Side-chain substitutions in a minibinder against archaeal ribosomal protein eL30

The starting design was a helical minibinder of 71 residues, modelled against the archaeal large ribosomal subunit protein eL30. Every structure and binding outcome here is a prediction, with no experimental measurement behind it.

Target sequence: MDIDKAVSTAVKTGKVSFGSNSAVQNAQTGRAKLIILAANCPKEIRDDVEHYSKLSKLPVVTYKGSSLDLAAACGKPFSVSALSIREPGDSEILRITETDEPDESNGGNE

Starting binder sequence: SEAERVAEMLAVGEYLKDQSEEEIRAVAGDQSPAQIRPLRRARELVEDDGTKKRMLAGLDILIEVLEEQAQ

Backbone model:
């Protein structure tokens, strides 16, 4: 999956929320289908999102780029430390939570 | 460059014109105070011809929030 394209498509055709504070709120209420955190997302925000998302059973993934790289993927001229996917639209972005690499196994290196 | 940063801040203004103050504050929370100067320059370049009121209002809110965070 081309993650940058999937993010761009979700922003264009779906419903998303930008910002770390929105992501914490969405994690608390479960009002998103996926939260994407930039690699440089502040630790306090990451900890809060991960804490509440476990309680809400909300998937959380880390984007490998910085908040500036995530902003570019969104097509936005402002930094994005966290992106909440409320509706994916035409995007395959929700598939990022699937384990495609291993077919039916865990595919783990443990 | 400063010119590229100013152009980016004009684009931010176009985005913010349709956002609520709450949404603008959410965007502001992820921004650096280093953007205050190019934001002020971008705001100066926006002519108030009656069609840019929401853009100016959004830029003003963003600048205010960033200045508060920098203090």

The binder's first helix lay against a target loop, with A11 on target P77, V12 on target P77 and F78, and Y15 among target F18, K76 and F78. From the second helix, V27 also met target F78, while D30 rested on target G19 and S81 and hydrogen-bonded to the S20 side chain and the backbone of S20 and S81. In the following loop, binder Q31 lay against target F78 and S79 and hydrogen-bonded to the S79 backbone. This design was the first reference, meaning the best design so far, from which each candidate was made and against which it was judged.

Candidate D30E/Q31H showed a large loss in predicted affinity. It could not be placed reliably on the target, so its new contacts were unknown. Both original residues had hydrogen-bonded to the target backbone, and a longer acid and a ring may have been unable to reproduce that geometry.

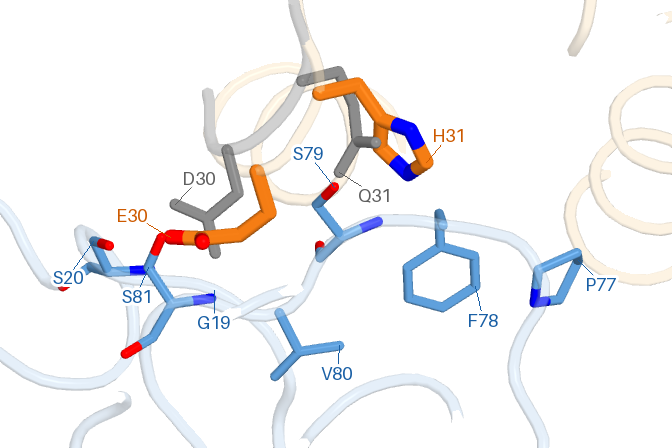
D30E/Q31H is laid onto the reference pose near target S20, F78, S79 and S81, with old side chains in gray, new ones in orange and target residues in blue. Dashes in these pictures mark polar contacts in a single prediction; only those that persist from model to model count as bonds in the text.

Y15L seemed to diminish predicted affinity sharply. The tyrosine had spanned target F18, K76 and F78, whereas the leucine candidate had no dependable binding mode. Leucine is hydrophobic but shorter, and probably could not replace a flat ring next to two phenylalanines.

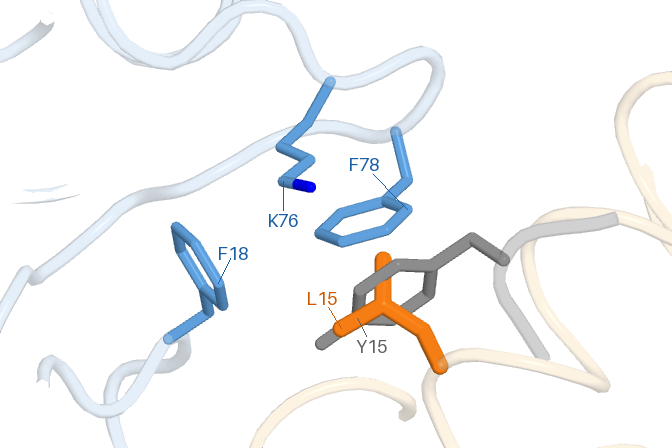
Y15L is shown with target F18, K76 and F78.

The Q31H candidate was expected to bind far less tightly than the reference. This loop substitution alone was enough to leave the binder's placement uncertain. Histidine can form hydrogen bonds, but its rigid ring may not reach the backbone of target S79 as the flexible glutamine did.

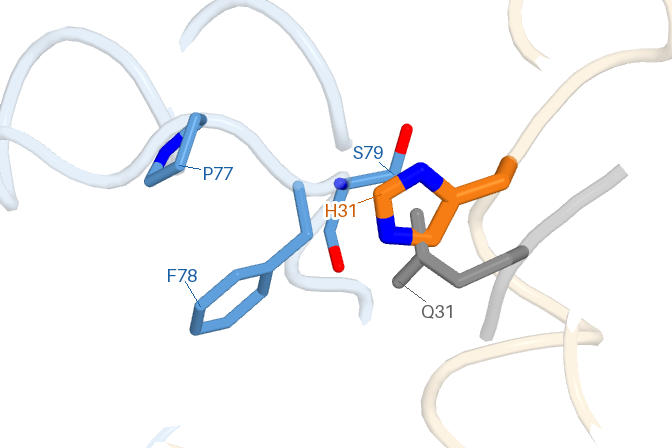
Q31H is shown with target P77, F78 and S79.

Carrying Y15V/Q31L, the binder was greatly impaired in modelled binding, and no trustworthy complex emerged. Valine removed the ring beside target F18 and F78, and leucine removed the amide that had bonded to target S79. Either change could have been responsible.

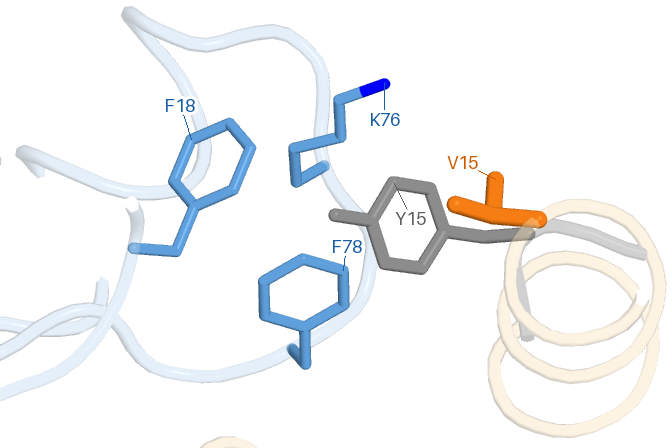
Y15V is laid onto the reference pose beside target F18, K76 and F78.

Candidate E8R showed a large gain in predicted affinity. Glutamate at this first-helix position had only grazed target P77, whereas arginine packed against it. The longer side chain probably covered more of the proline ring, although the reversal of charge may also have mattered. E8R was carried forward in the new reference.

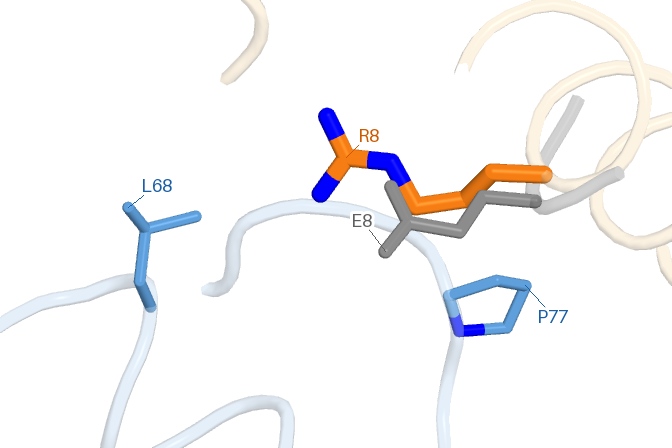
E8R is shown with target L68 and P77.

R8H appeared to lower computed affinity steeply. Histidine made only glancing contact with target P77, much as glutamate had, which supported the idea that binder position 8 needed enough reach to lie against the proline.

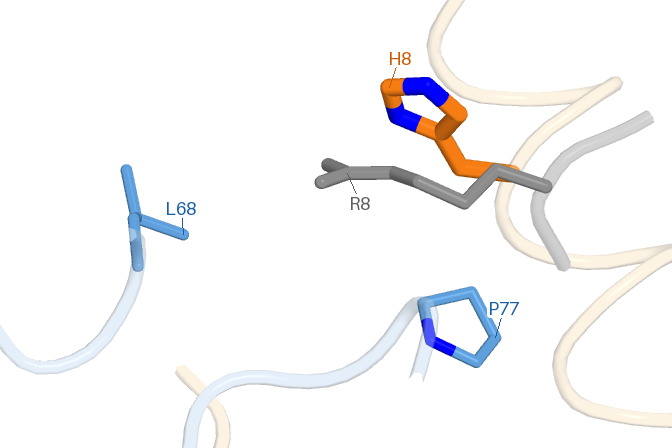
R8H is shown with target L68 and P77.

The D30Q candidate was predicted to bind much more weakly than the reference, and its position on the target was unresolved. Aspartate had formed hydrogen bonds with target S20 and S81. Glutamine is longer and neutral, so the site may have depended on the short reach, the charge or both.

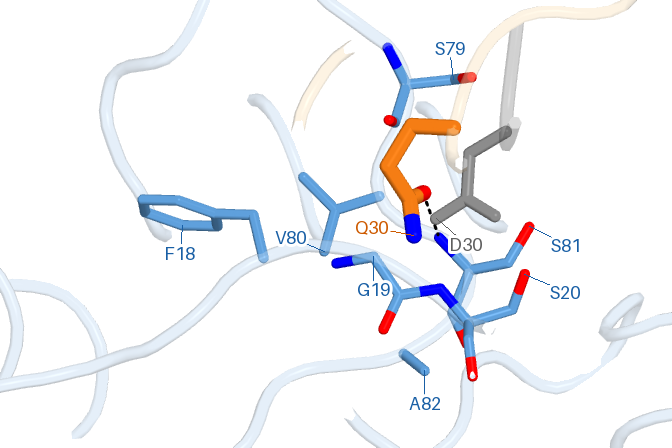
D30Q is shown with target G19, S20 and S81.

With A11M/V12M, the binder was severely impaired in predicted binding. Both first-helix positions still met target P77, and position 12 still met F78, so the contacts did not explain the loss. Larger hydrophobic side chains can touch the same partners without fitting them better.

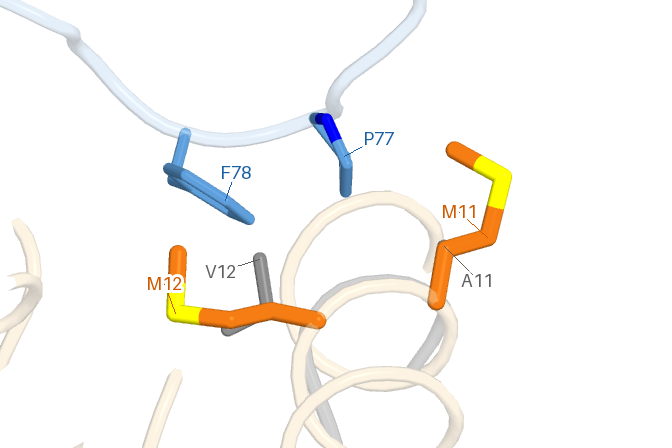
A11M/V12M is shown with target P77 and F78.

Candidate A26S/D30K gave a large loss in computed affinity and no reliable bound arrangement. Binder A26 had only brushed target F18, G19 and S22, while D30 had made several hydrogen bonds. A long, positive lysine at a site that suited a short acid was the likelier cause, though neither substitution was tested alone.

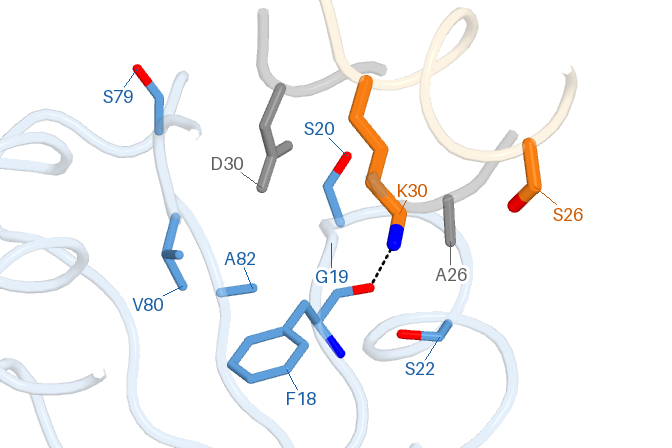
A26S/D30K is shown with target F18, G19, S20 and S22.

A11I/Q31H seemed to weaken predicted affinity greatly. The earlier contacts of A11 with target P77 and of Q31 with target F78 and S79 gave way to an uncertain placement. Q31H had already done this by itself, so little could be learned about isoleucine at position 11.

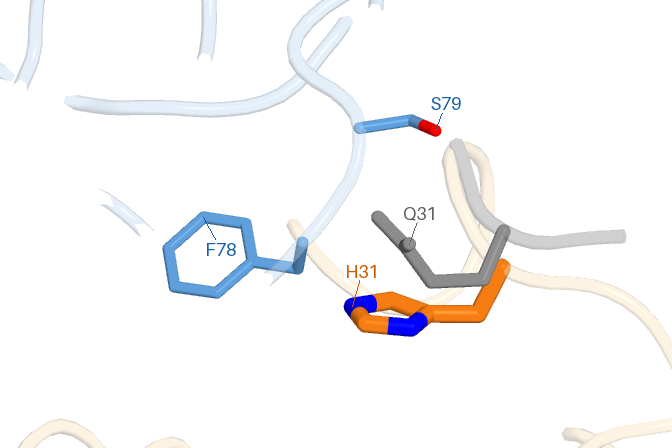
Q31H is shown with target F78 and S79.

The A26D/L62Y candidate was expected to bind more tightly than the reference. Where alanine had hardly reached the target, D26 packed against G19 and N21 and hydrogen-bonded to the backbone of S20, N21 and S22, as well as the S22 side chain. These target residues begin a helix, where exposed backbone NH groups suit a carboxylate. In the binder's fourth helix, L62 had made no steady contact and Y62 only skimmed target F78, so D26 was the more plausible contributor, although the pair was tested together.

The surrounding contacts also shifted. Binder V27 gained target F18, V12 lost target F78, and D30 lost its contact with target G19 and its bond to the S81 backbone. Both substitutions joined E8R in the new reference.

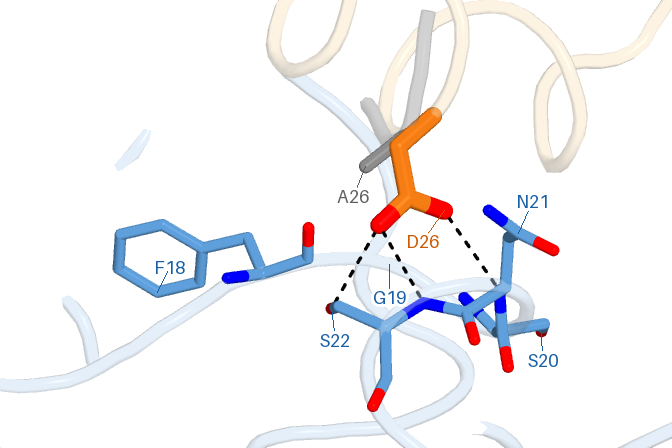
A26D is shown with target F18, G19, S20, N21 and S22.

Carrying Y15F/V27W, the binder fared far worse in modelled binding and could not be positioned with confidence. In the reference, Y15 lay on target K76 and F78, and V27 on target F18 and F78. Tryptophan may have been too bulky for the valine's space, but a cost from losing the tyrosine hydroxyl could not be excluded.

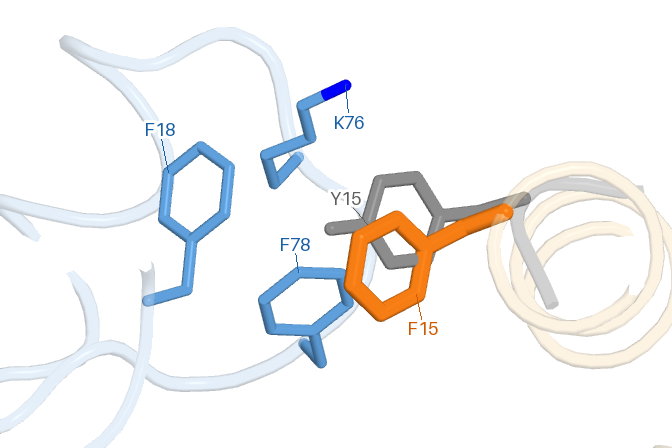
Y15F is shown with target F18, K76 and F78.

Candidate R8K/V27M showed a large drop in predicted affinity. Lysine still packed against target P77, while methionine kept target F78 but lost F18. Methionine may have fitted less well than a compact, branched valine, or lysine may have been a poor stand-in for arginine, and the two effects could not be separated.

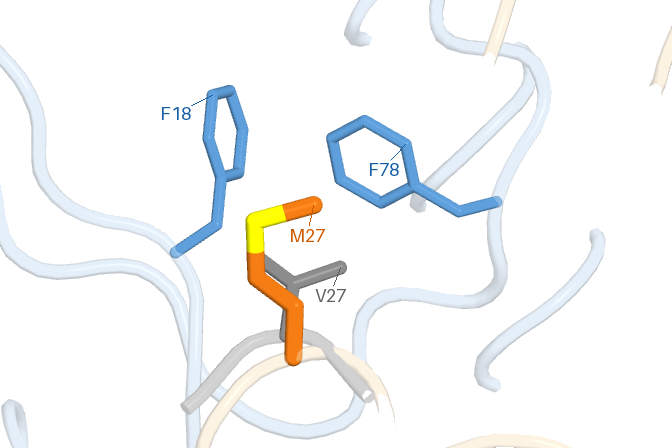
V27M is shown with target F18 and F78.

R8Q/S20P seemed to leave predicted affinity about intact. Glutamine kept the packing against target P77 and added a hydrogen bond to its backbone. The binder's own position 20, in a loop, made no lasting target contact as serine or proline. This suggested that a positive charge was not essential at position 8, provided the proline was not masking a loss. The reference was kept.

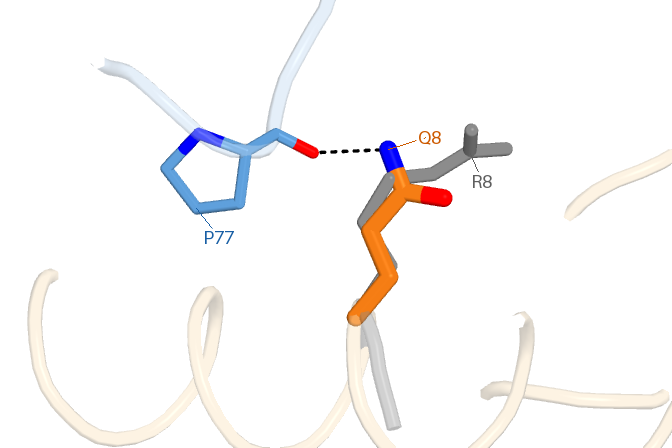
R8Q is shown with target P77.

The D26L candidate was expected to bind far less tightly than the reference. Leucine made none of the aspartate's hydrogen bonds to target S20, N21 and S22 and merely grazed N21, while binder V27 lost target F18. This single substitution pointed to the value of a polar partner for the start of the target helix.

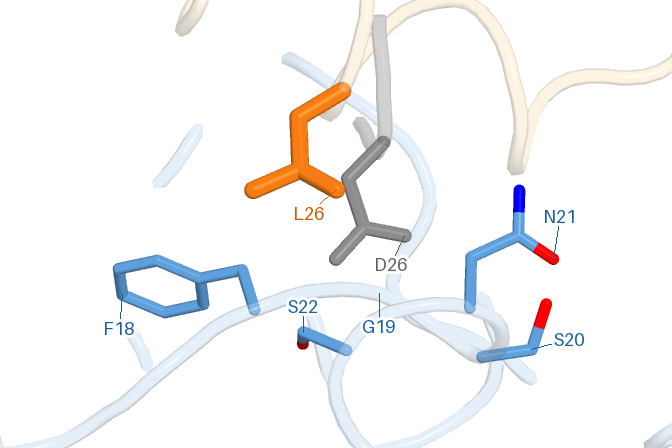
D26L is shown with target G19, S20, N21 and S22.

With D26H, the binder was impaired in predicted binding, though less severely than with leucine. Histidine packed against target N21 and S22 without the aspartate's hydrogen bonds, and binder V27 again lost target F18. Binder D30 regained its contacts with target G19 and S81, including the S81 backbone bond, which together with the histidine's packing may have softened the loss.

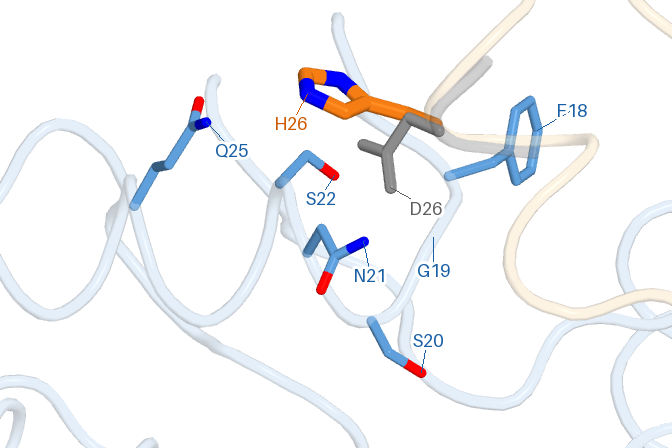
D26H is shown with target G19, S20, N21, S22 and Q25.

Candidate V27I showed essentially no change in computed affinity. Isoleucine kept target F78 but lost F18, while binder D26 gained packing against target S22 and D30 recovered target G19 and the S81 backbone bond. These shifts may have balanced out, with isoleucine preserving valine's branched shape. The substitution was not carried forward.

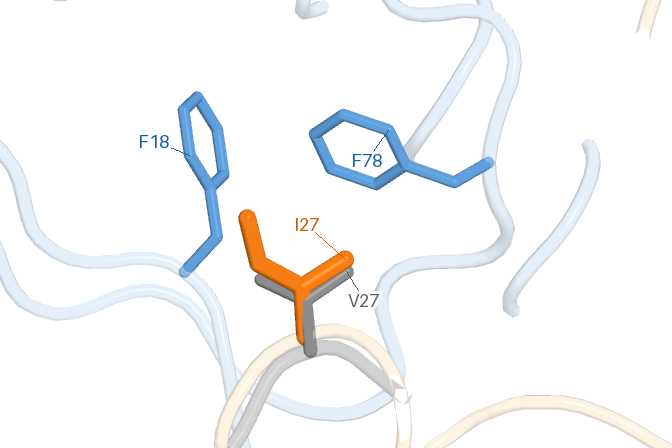
V27I is shown with target F18 and F78.

A11K appeared to leave predicted affinity about where it was. Lysine lay against target P77 as alanine had, presumably using its hydrocarbon stem while its charge stayed in solvent. The reference kept its alanine.

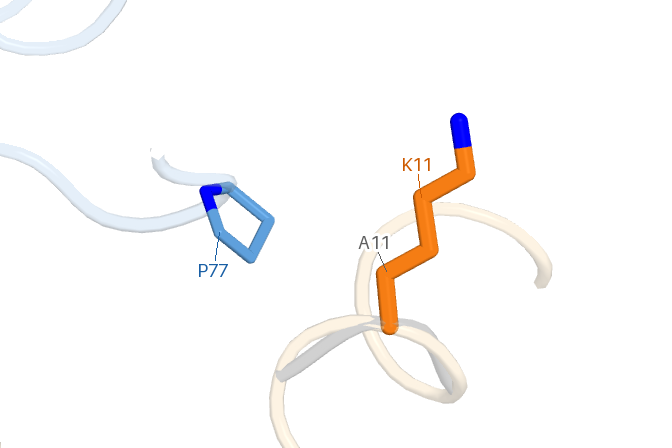
A11K is shown with target P77.

The best design overall carried E8R/A26D/L62Y. It was predicted to bind far better than the starting design, and its interface was modelled with confidence.

Final binder sequence: SEAERVARMLAVGEYLKDQSEEEIRDVAGDQSPAQIRPLRRARELVEDDGTKKRMLAGLDIYIEVLEEQAQ

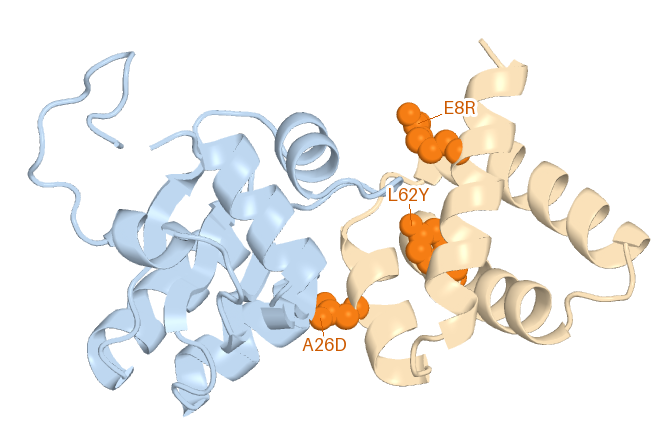
The whole final complex is shown with the target in pale blue, the binder in pale orange and the side chains of E8R/A26D/L62Y as orange spheres.

Taken together, the predictions favored a binder that covered target P77 and F78 and supplied hydrogen bonds to the nearby backbone. Target P77 was met by binder positions 8, 11 and 12. Position 8 did well with arginine, or with glutamine in a paired substitution, and poorly with glutamate or histidine. Position 11 accepted alanine or lysine beside V12, but methionines at both 11 and 12 were disfavored. Around target F78, the predictions favored tyrosine at binder position 15 and valine or isoleucine at 27. They disfavored leucine at 15, as well as the pairs that put methionine or tryptophan at 27.

For the polar contacts, the predictions favored aspartates at binder positions 26 and 30, facing the start of the target helix at S20 to S22, and glutamine at 31, reaching the backbone of target S79. Every candidate that replaced one of these three residues lost predicted affinity, even when the replacement was polar, so the length and hydrogen-bonding geometry of these side chains appeared to be the features to preserve.